The target was a GHKL domain-containing protein from Marivirga.

Target sequence: MLNTVDQYNKLKESDKLLFGYKGFIDETLISNLMTIVENKLGMVEYNSRLKKKIFNILVEVVQNVYHSSEENTRVSQVLRNVYILLVKRNDGYEVLSGNYIRNEQIDKLKDTIEEVNKMDENSLRESYRDRLDKGAISDNGRAGLGIMDMVRKSGNRLDYDFINFDKEFSLFSLKVNINNNQ

Starting minibinder sequence: MSEDEAVIILNHIPVSDLNKKSKELNIPIEVIESKYSDEDDPMPWVKVRRKNARKVVKELKKLYKEVYEAMKR

This is the structural model for those sequences.
Amino acid sequence: MLNTVDQYNKLKESDKLLFGYKGFIDETLISNLMTIVENKLGMVEYNSRLKKKIFNILVEVVQNVYHSSEENTRVSQVLRNVYILLVKRNDGYEVLSGNYIRNEQIDKLKDTIEEVNKMDENSLRESYRDRLDKGAISDNGRAGLGIMDMVRKSGNRLDYDFINFDKEFSLFSLKVNINNNQ
Amino acid sequence: MSEDEAVIILNHIPVSDLNKKSKELNIPIEVIESKYSDEDDPMPWVKVRRKNARKVVKELKKLYKEVYEAMKR
Repeated sequence: MLNTVDQYNKLKESDKLLFGYKGFIDETLISNLMTIVENKLGMVEYNSRLKKKIFNILVEVVQNVYHSSEENTRVSQVLRNVYILLVKRNDGYEVLSGNYIRNEQIDKLKDTIEEVNKMDENSLRESYRDRLDKGAISDNGRAGLGIMDMVRKSGNRLDYDFINFDKEFSLFSLKVNINNNQ
Repeated sequence: MSEDEAVIILNHIPVSDLNKKSKELNIPIEVIESKYSDEDDPMPWVKVRRKNARKVVKELKKLYKEVYEAMKR
């Protein structure tokens, strides 16, 4: 069972949950959910550059959880569930997500995130362009592009965690911090 | 929460509009107020069966667009 309640309960009193979803996703749901979120951002964020940044980061997060959920085909419906939260803070926004991954994939995903988290802005730009020019040769290449784009657009390291589910799967939790100003 | 459910968390949609859509679609929609909800900023949790999630989210999109356009006026 996804821990949407645990993520929700960790919010500070000053934080405001703007949007949340828990369940399965597909292309139709994503399209409709993203339209809802775009309209919501239009009501609460008047800085058009920041609004576009938040939306673009959310697109990358949603694509990340969608691709992970598709890799869990022919498994139980619980393992296909994801969560996505958008939170407004006093000093910015948070985009939170969760999806299940195979335990055998944890180390590689962790290494990818840690590698990207250590890159400076120039190294990240060069790595992103190089990987984009070569195309998405493998699922690992595609996941790496999404991670790089989240860090590049947010300007922040990604926070993440793994919570064991059973002997084959764990819940991967991701948080992207987005500042109002730099 | 059941594995056979989807939850959408979205403010600025009146519970009466959700109840009307539930009746119009003949789809059970459970509305739960969160602890962060108040009279000025209601934050309902909209729970539906998994099989109805696509249709309910599509209708929520339409309702929310109407709310957004009304607030711009």

All structures and binding outcomes described here came from computational prediction, not from measurement.

With Arg50 changed to Tyr in the second helix, the binder was predicted to underperform the starting design, which remained the working design. Arg50 had lain against target Phe24 and Gln77 and hydrogen-bonded to Asn81, despite the nearby positive charge of Arg80. The mutant could not be placed reliably, so any advantage of a flexible, polar side chain here was only an inference.

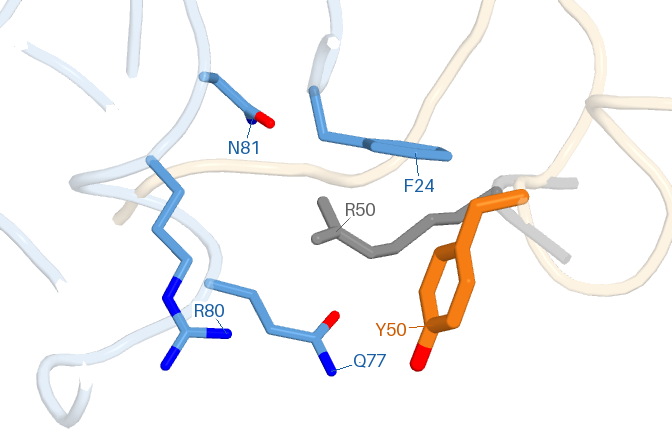
Arg50 to Tyr, overlaid on the earlier pose near target Phe24, Gln77, Arg80 and Asn81, with the old side chain gray, the new one orange and target residues blue. Here and below, any dashes link polar atoms that lie close in one sampled model; the discussion ignores those that don't recur across predictions.

For Lys35 to Phe, in a loop, the computed effect on binding was neutral, and the change was dropped. The lysine had only grazed target Asn9, whereas the new ring rested on Tyr8. Possibly offsetting this, binder Leu10 lost target Ile36, and binder Asn11 traded its hydrogen bond with target Lys40 for simple packing.

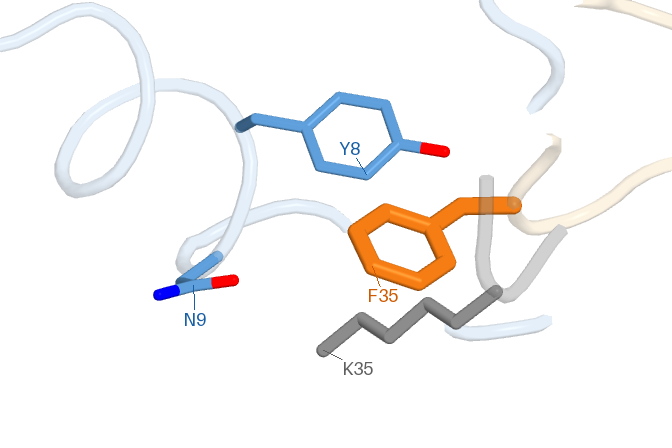
Lys35 to Phe, with target Tyr8 and Asn9.

The mutant bearing Ile32 to Glu, in the second strand, was predicted to hold the target better and became the working design. Neither side chain made lasting contact with the target, so the contacts did not explain the gain.

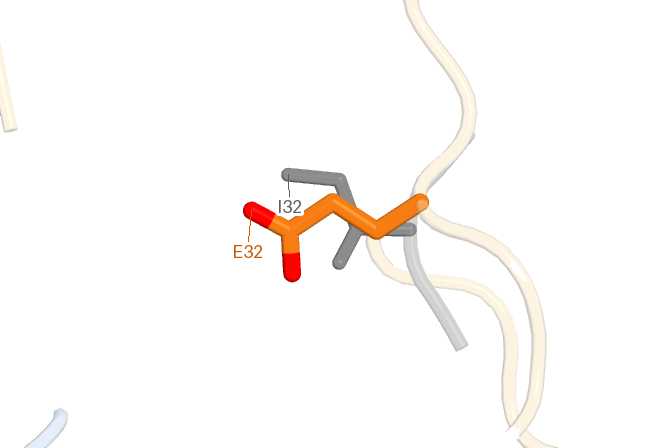
Ile32 to Glu, with no target residue close enough to be drawn.

Changing loop residue Tyr36 to Phe gave a predicted binder comparable to the working design and was not retained. The tyrosine had no persistent partner in that design, while the phenylalanine met target Tyr8 and Leu11 and made a backbone hydrogen bond to Tyr8. Elsewhere, binder Arg50 lost its hydrogen bond to target Asn81.

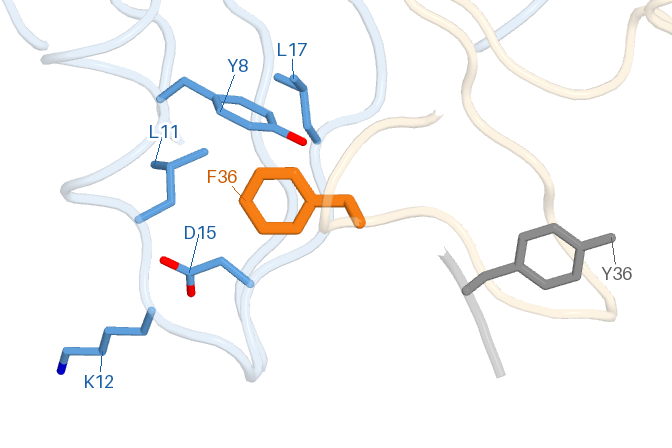
Tyr36 to Phe, with the old binder overlaid on the new pose beside target Tyr8, Leu11, Lys12, Asp15 and Leu17.

Ala6 to Ser, Asn11 to His, Lys35 to Arg and Lys61 to Ala were modeled together and appeared to enhance binding; all were carried forward. In the first strand, Ser6 kept the contact with target Tyr21. His11 preserved the loop's hydrogen bond to target Lys40, added another to the Leu17 backbone, and packed against Lys16, Leu18 and Lys40. Arg35 merely brushed target Asp6. In the second helix, Ala61 gave up a hydrogen bond to target Asn32 but still fitted against Asn32, Thr35 and Ile36. No single change could be credited.

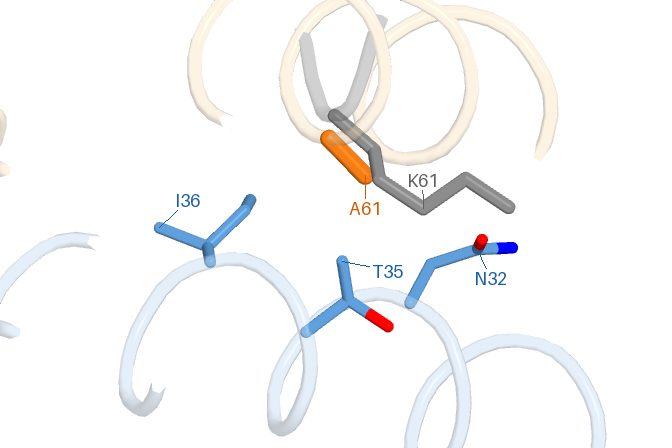
Lys61 to Ala, with target Asn32, Thr35 and Ile36.

The Val57 to Ile mutant was expected to bind about as tightly as the working design, which stayed unchanged. The slightly larger helix side chain still met target Leu29 and Leu33 but exchanged Asn32 for Tyr21, and binder Ile8 gained target Phe19. This largely hydrophobic patch seemed to accept either branched residue.

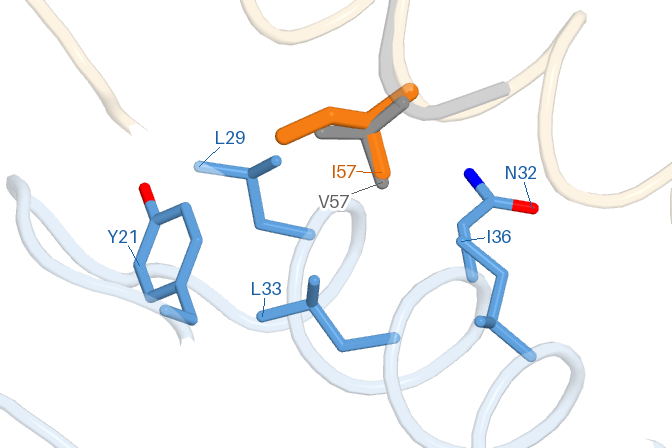
Val57 to Ile, with target Tyr21, Leu29, Asn32, Leu33 and Ile36.

With Met43 changed to Ile, predicted binding matched that of the working design, and methionine was kept. This loop residue had rested on target Leu17, which the shorter isoleucine scarcely reached, while binder Tyr36 picked up target Glu13. Close packing between position 43 and Leu17 appeared dispensable.

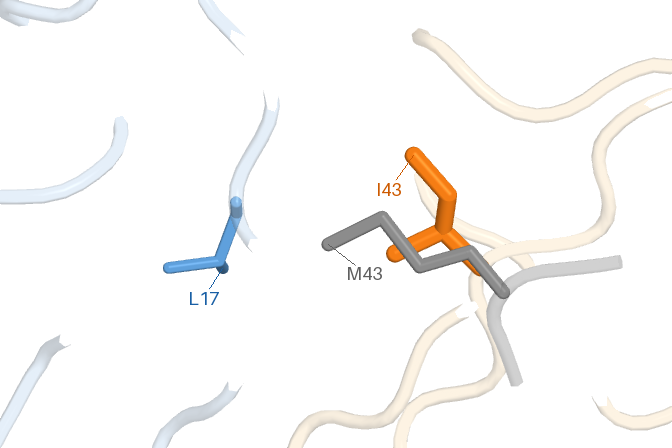
Met43 to Ile, with target Leu17.

For Tyr64 to Thr, in the second helix, the computed effect on binding was favorable, and the change was adopted. Tyrosine had spanned target Ile36, Lys40 and Met43, whereas threonine touched only Ile36. Lost contacts could not by themselves explain a gain, though a smaller side chain may have let the helix settle more easily.

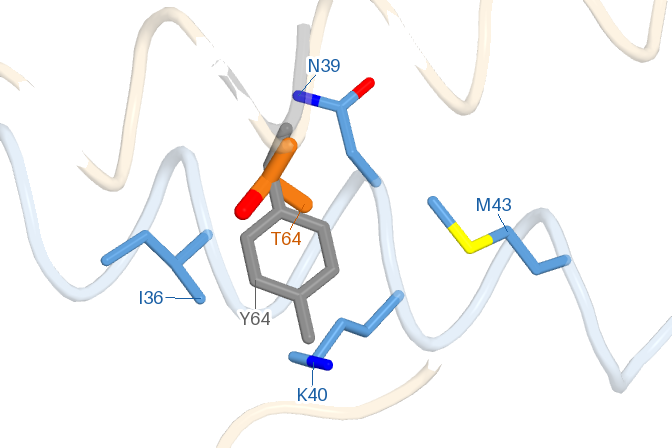
Tyr64 to Thr, with target Ile36, Asn39, Lys40 and Met43.

The mutant bearing Arg54 to Trp and Met71 to Leu, both in the second helix, was predicted to bind far worse than the working design and was discarded. Arg54 had formed a salt bridge with target Asp26 while lying along Phe24 and Leu29, and binder Met71 had touched target Met43. No dependable pose emerged. Loss of the charge pair was a plausible cause, but the changes were not tested separately.

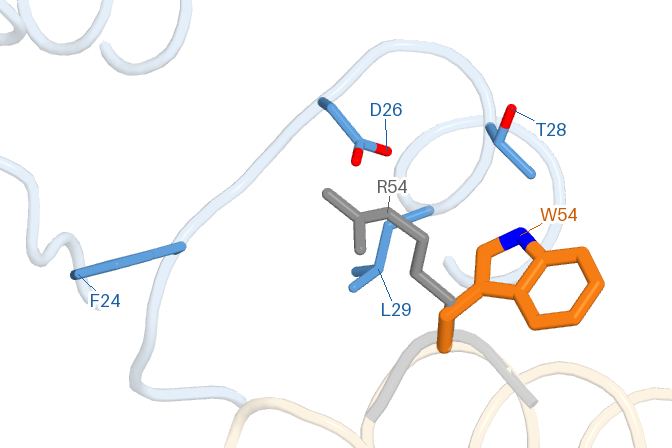
Arg54 to Trp, with target Phe24, Asp26, Thr28 and Leu29.

Changing Ala53 to Leu gave a weaker predicted binder than the working design and was set aside. Alanine had touched only target Phe24; leucine also reached Tyr21 and Leu29. The binder's first strand gained contacts too, but its Arg50 lost target Gln77. The added bulk may have disturbed how the helix sat around Phe24.

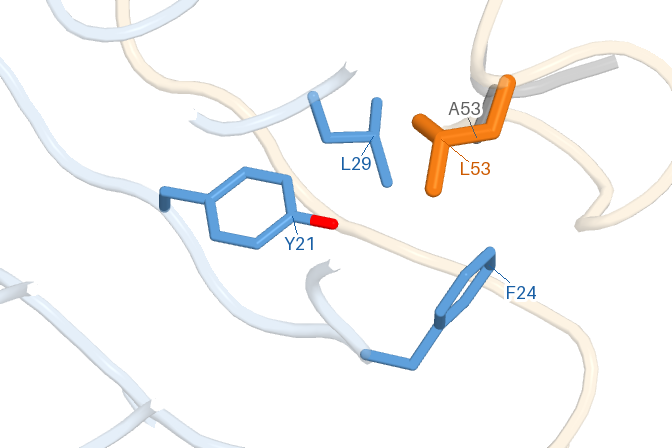
Ala53 to Leu, with target Tyr21, Phe24 and Leu29.

Arg50 to Leu, when modeled, appeared to impair binding severely, so arginine was kept. The binder shifted, and leucine made only glancing contact with target Tyr21 in place of the arginine's packing against Phe24 and Gln77. As with tyrosine, removing the positive charge near target Arg80 brought no net benefit, suggesting that the arginine's reach or polarity mattered more.

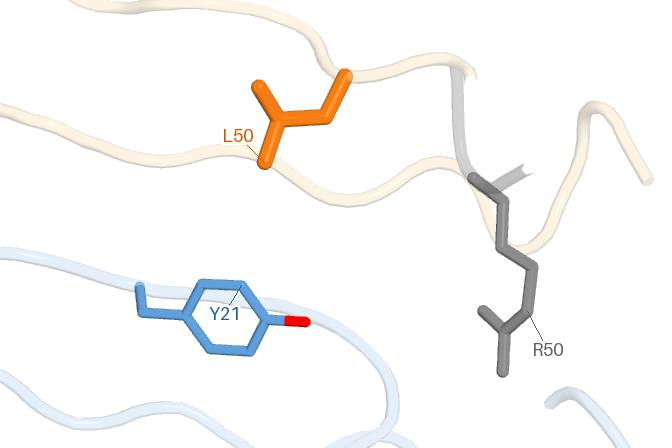
Arg50 to Leu, with the old binder overlaid on the new pose beside target Tyr21.

The His11 to Asn mutant, which restored the starting residue, was expected to bind more tightly and replaced the working design. His11 no longer had a stable target partner by this stage, and asparagine found none either. Any benefit was presumably indirect: binder Ile9, Leu10 and Met43 gained contacts with target Tyr21, Phe19 and Lys40, respectively.

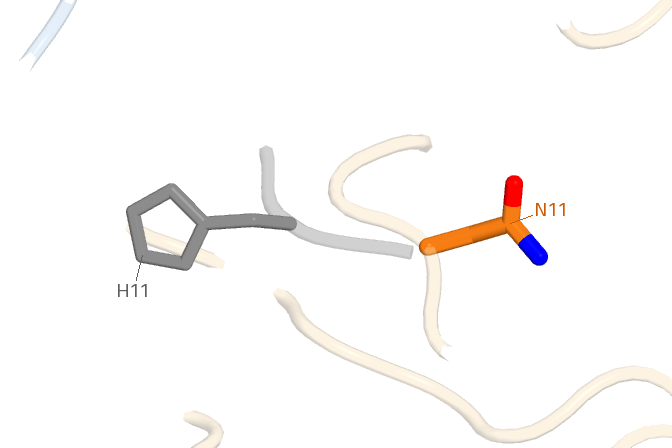
His11 to Asn, with the old binder overlaid on the new pose and no target residue close enough to be drawn.

With loop residue His12 changed to Tyr, predicted binding fell below that of the working design, and histidine was retained. Histidine had lain against target Lys40 and Met43, whereas tyrosine met Met43 and Val44. The pose moved, and binder Val7 lost its packing with target Tyr21, Gly23 and Phe24 while gaining a backbone hydrogen bond to Lys22. The larger ring may have displaced the adjoining strand.

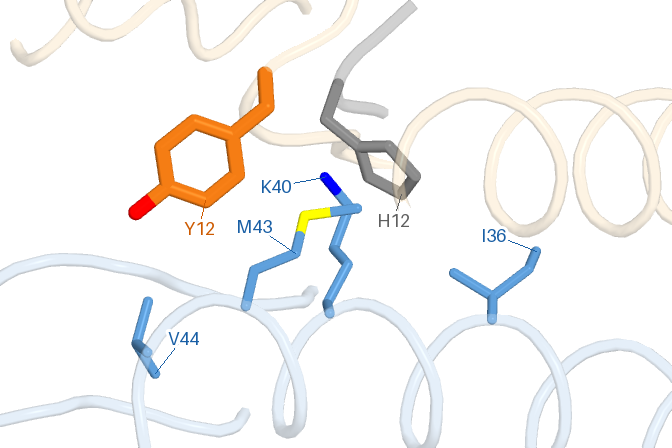
His12 to Tyr, with target Ile36, Lys40, Met43 and Val44.

For Val57 to Ile together with Thr64 to Ser, the computed effect on binding was positive, and both entered the working design. Ile57 kept the valine's contacts with target Leu29, Asn32 and Leu33. Ser64 stayed against target Ile36 and added a hydrogen bond to Asn39, although some packing was lost elsewhere. Ile57 had been neutral in an earlier background, which hinted at a role for serine without isolating it.

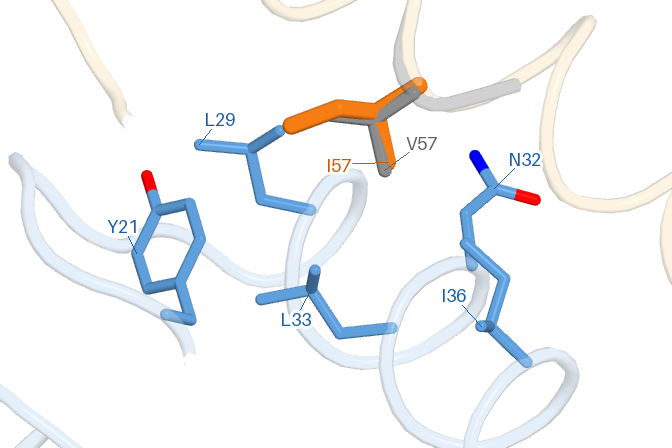
Val57 to Ile, with target Tyr21, Leu29, Asn32, Leu33 and Ile36.

The mutant bearing Arg35 to Glu was predicted to bind about as well as the working design and was not adopted. Arginine had only skimmed target Tyr8 and Leu11, and glutamate made no lasting contact. Tolerance of this charge reversal, like that of phenylalanine earlier, suggested a peripheral position.

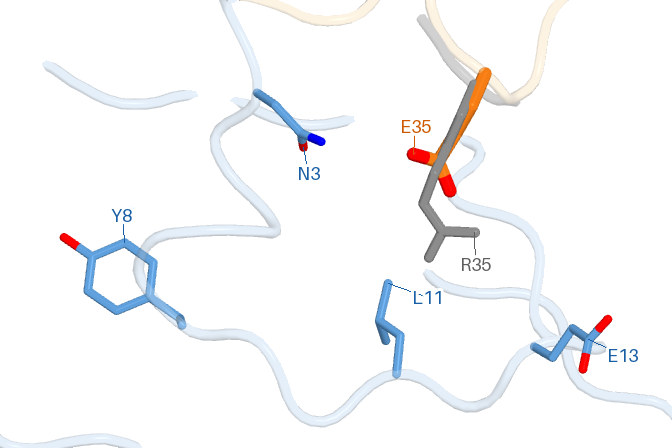
Arg35 to Glu, with target Asn3, Tyr8, Leu11 and Glu13.

The best design overall carried Ala6 to Ser, Ile32 to Glu, Lys35 to Arg, Val57 to Ile, Lys61 to Ala and Tyr64 to Ser. It was predicted to bind far better than the starting design, with a confidently modeled interface.

Final sequence: MSEDESVIILNHIPVSDLNKKSKELNIPIEVEESRYSDEDDPMPWVKVRRKNARKVIKELAKLSKEVYEAMKR

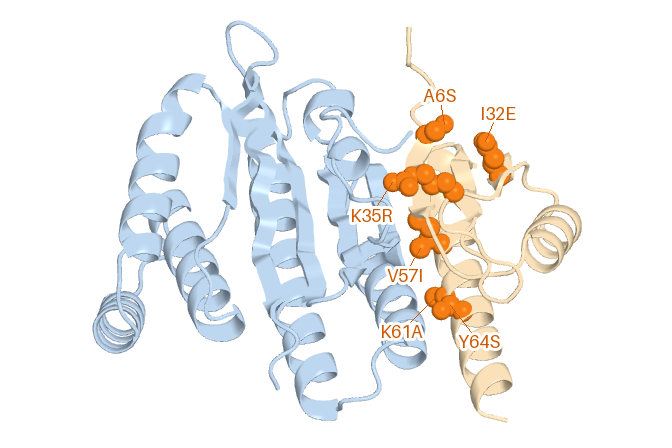
The final complex, with the target pale blue, the binder pale orange and side chains that differ from the start as orange spheres.

Overall, the predictions favored a binder that presented a strand and a helix. The hydrophobic strand, Val7 to Leu10, paired through its backbone with target Gly20 and Lys22, while adjacent loops placed binder His12 against target Lys40 and binder Asp41 in salt bridges with target Lys16 and Lys40. Along the helix, the favored residues were Arg50 and a small Ala53 at target Phe24, Arg54 opposite target Asp26, and Val or Ile at 57 against target Leu29 and Leu33. Further along, alanine sufficed at 61, a small hydroxyl-bearing residue suited 64 beside target Ile36 and Asn39, and binder Val67, Tyr68 and Met71 covered target Met43. Glutamate was favored at binder position 32 for reasons that remained unclear, and positions 35, 36 and 43 tolerated the substitutions tried. The predictions argued against replacing Arg50 with Tyr or Leu, adding bulk at 12 or 53, or combining Trp54 with Leu71; extra contacts alone did not reliably improve predicted binding.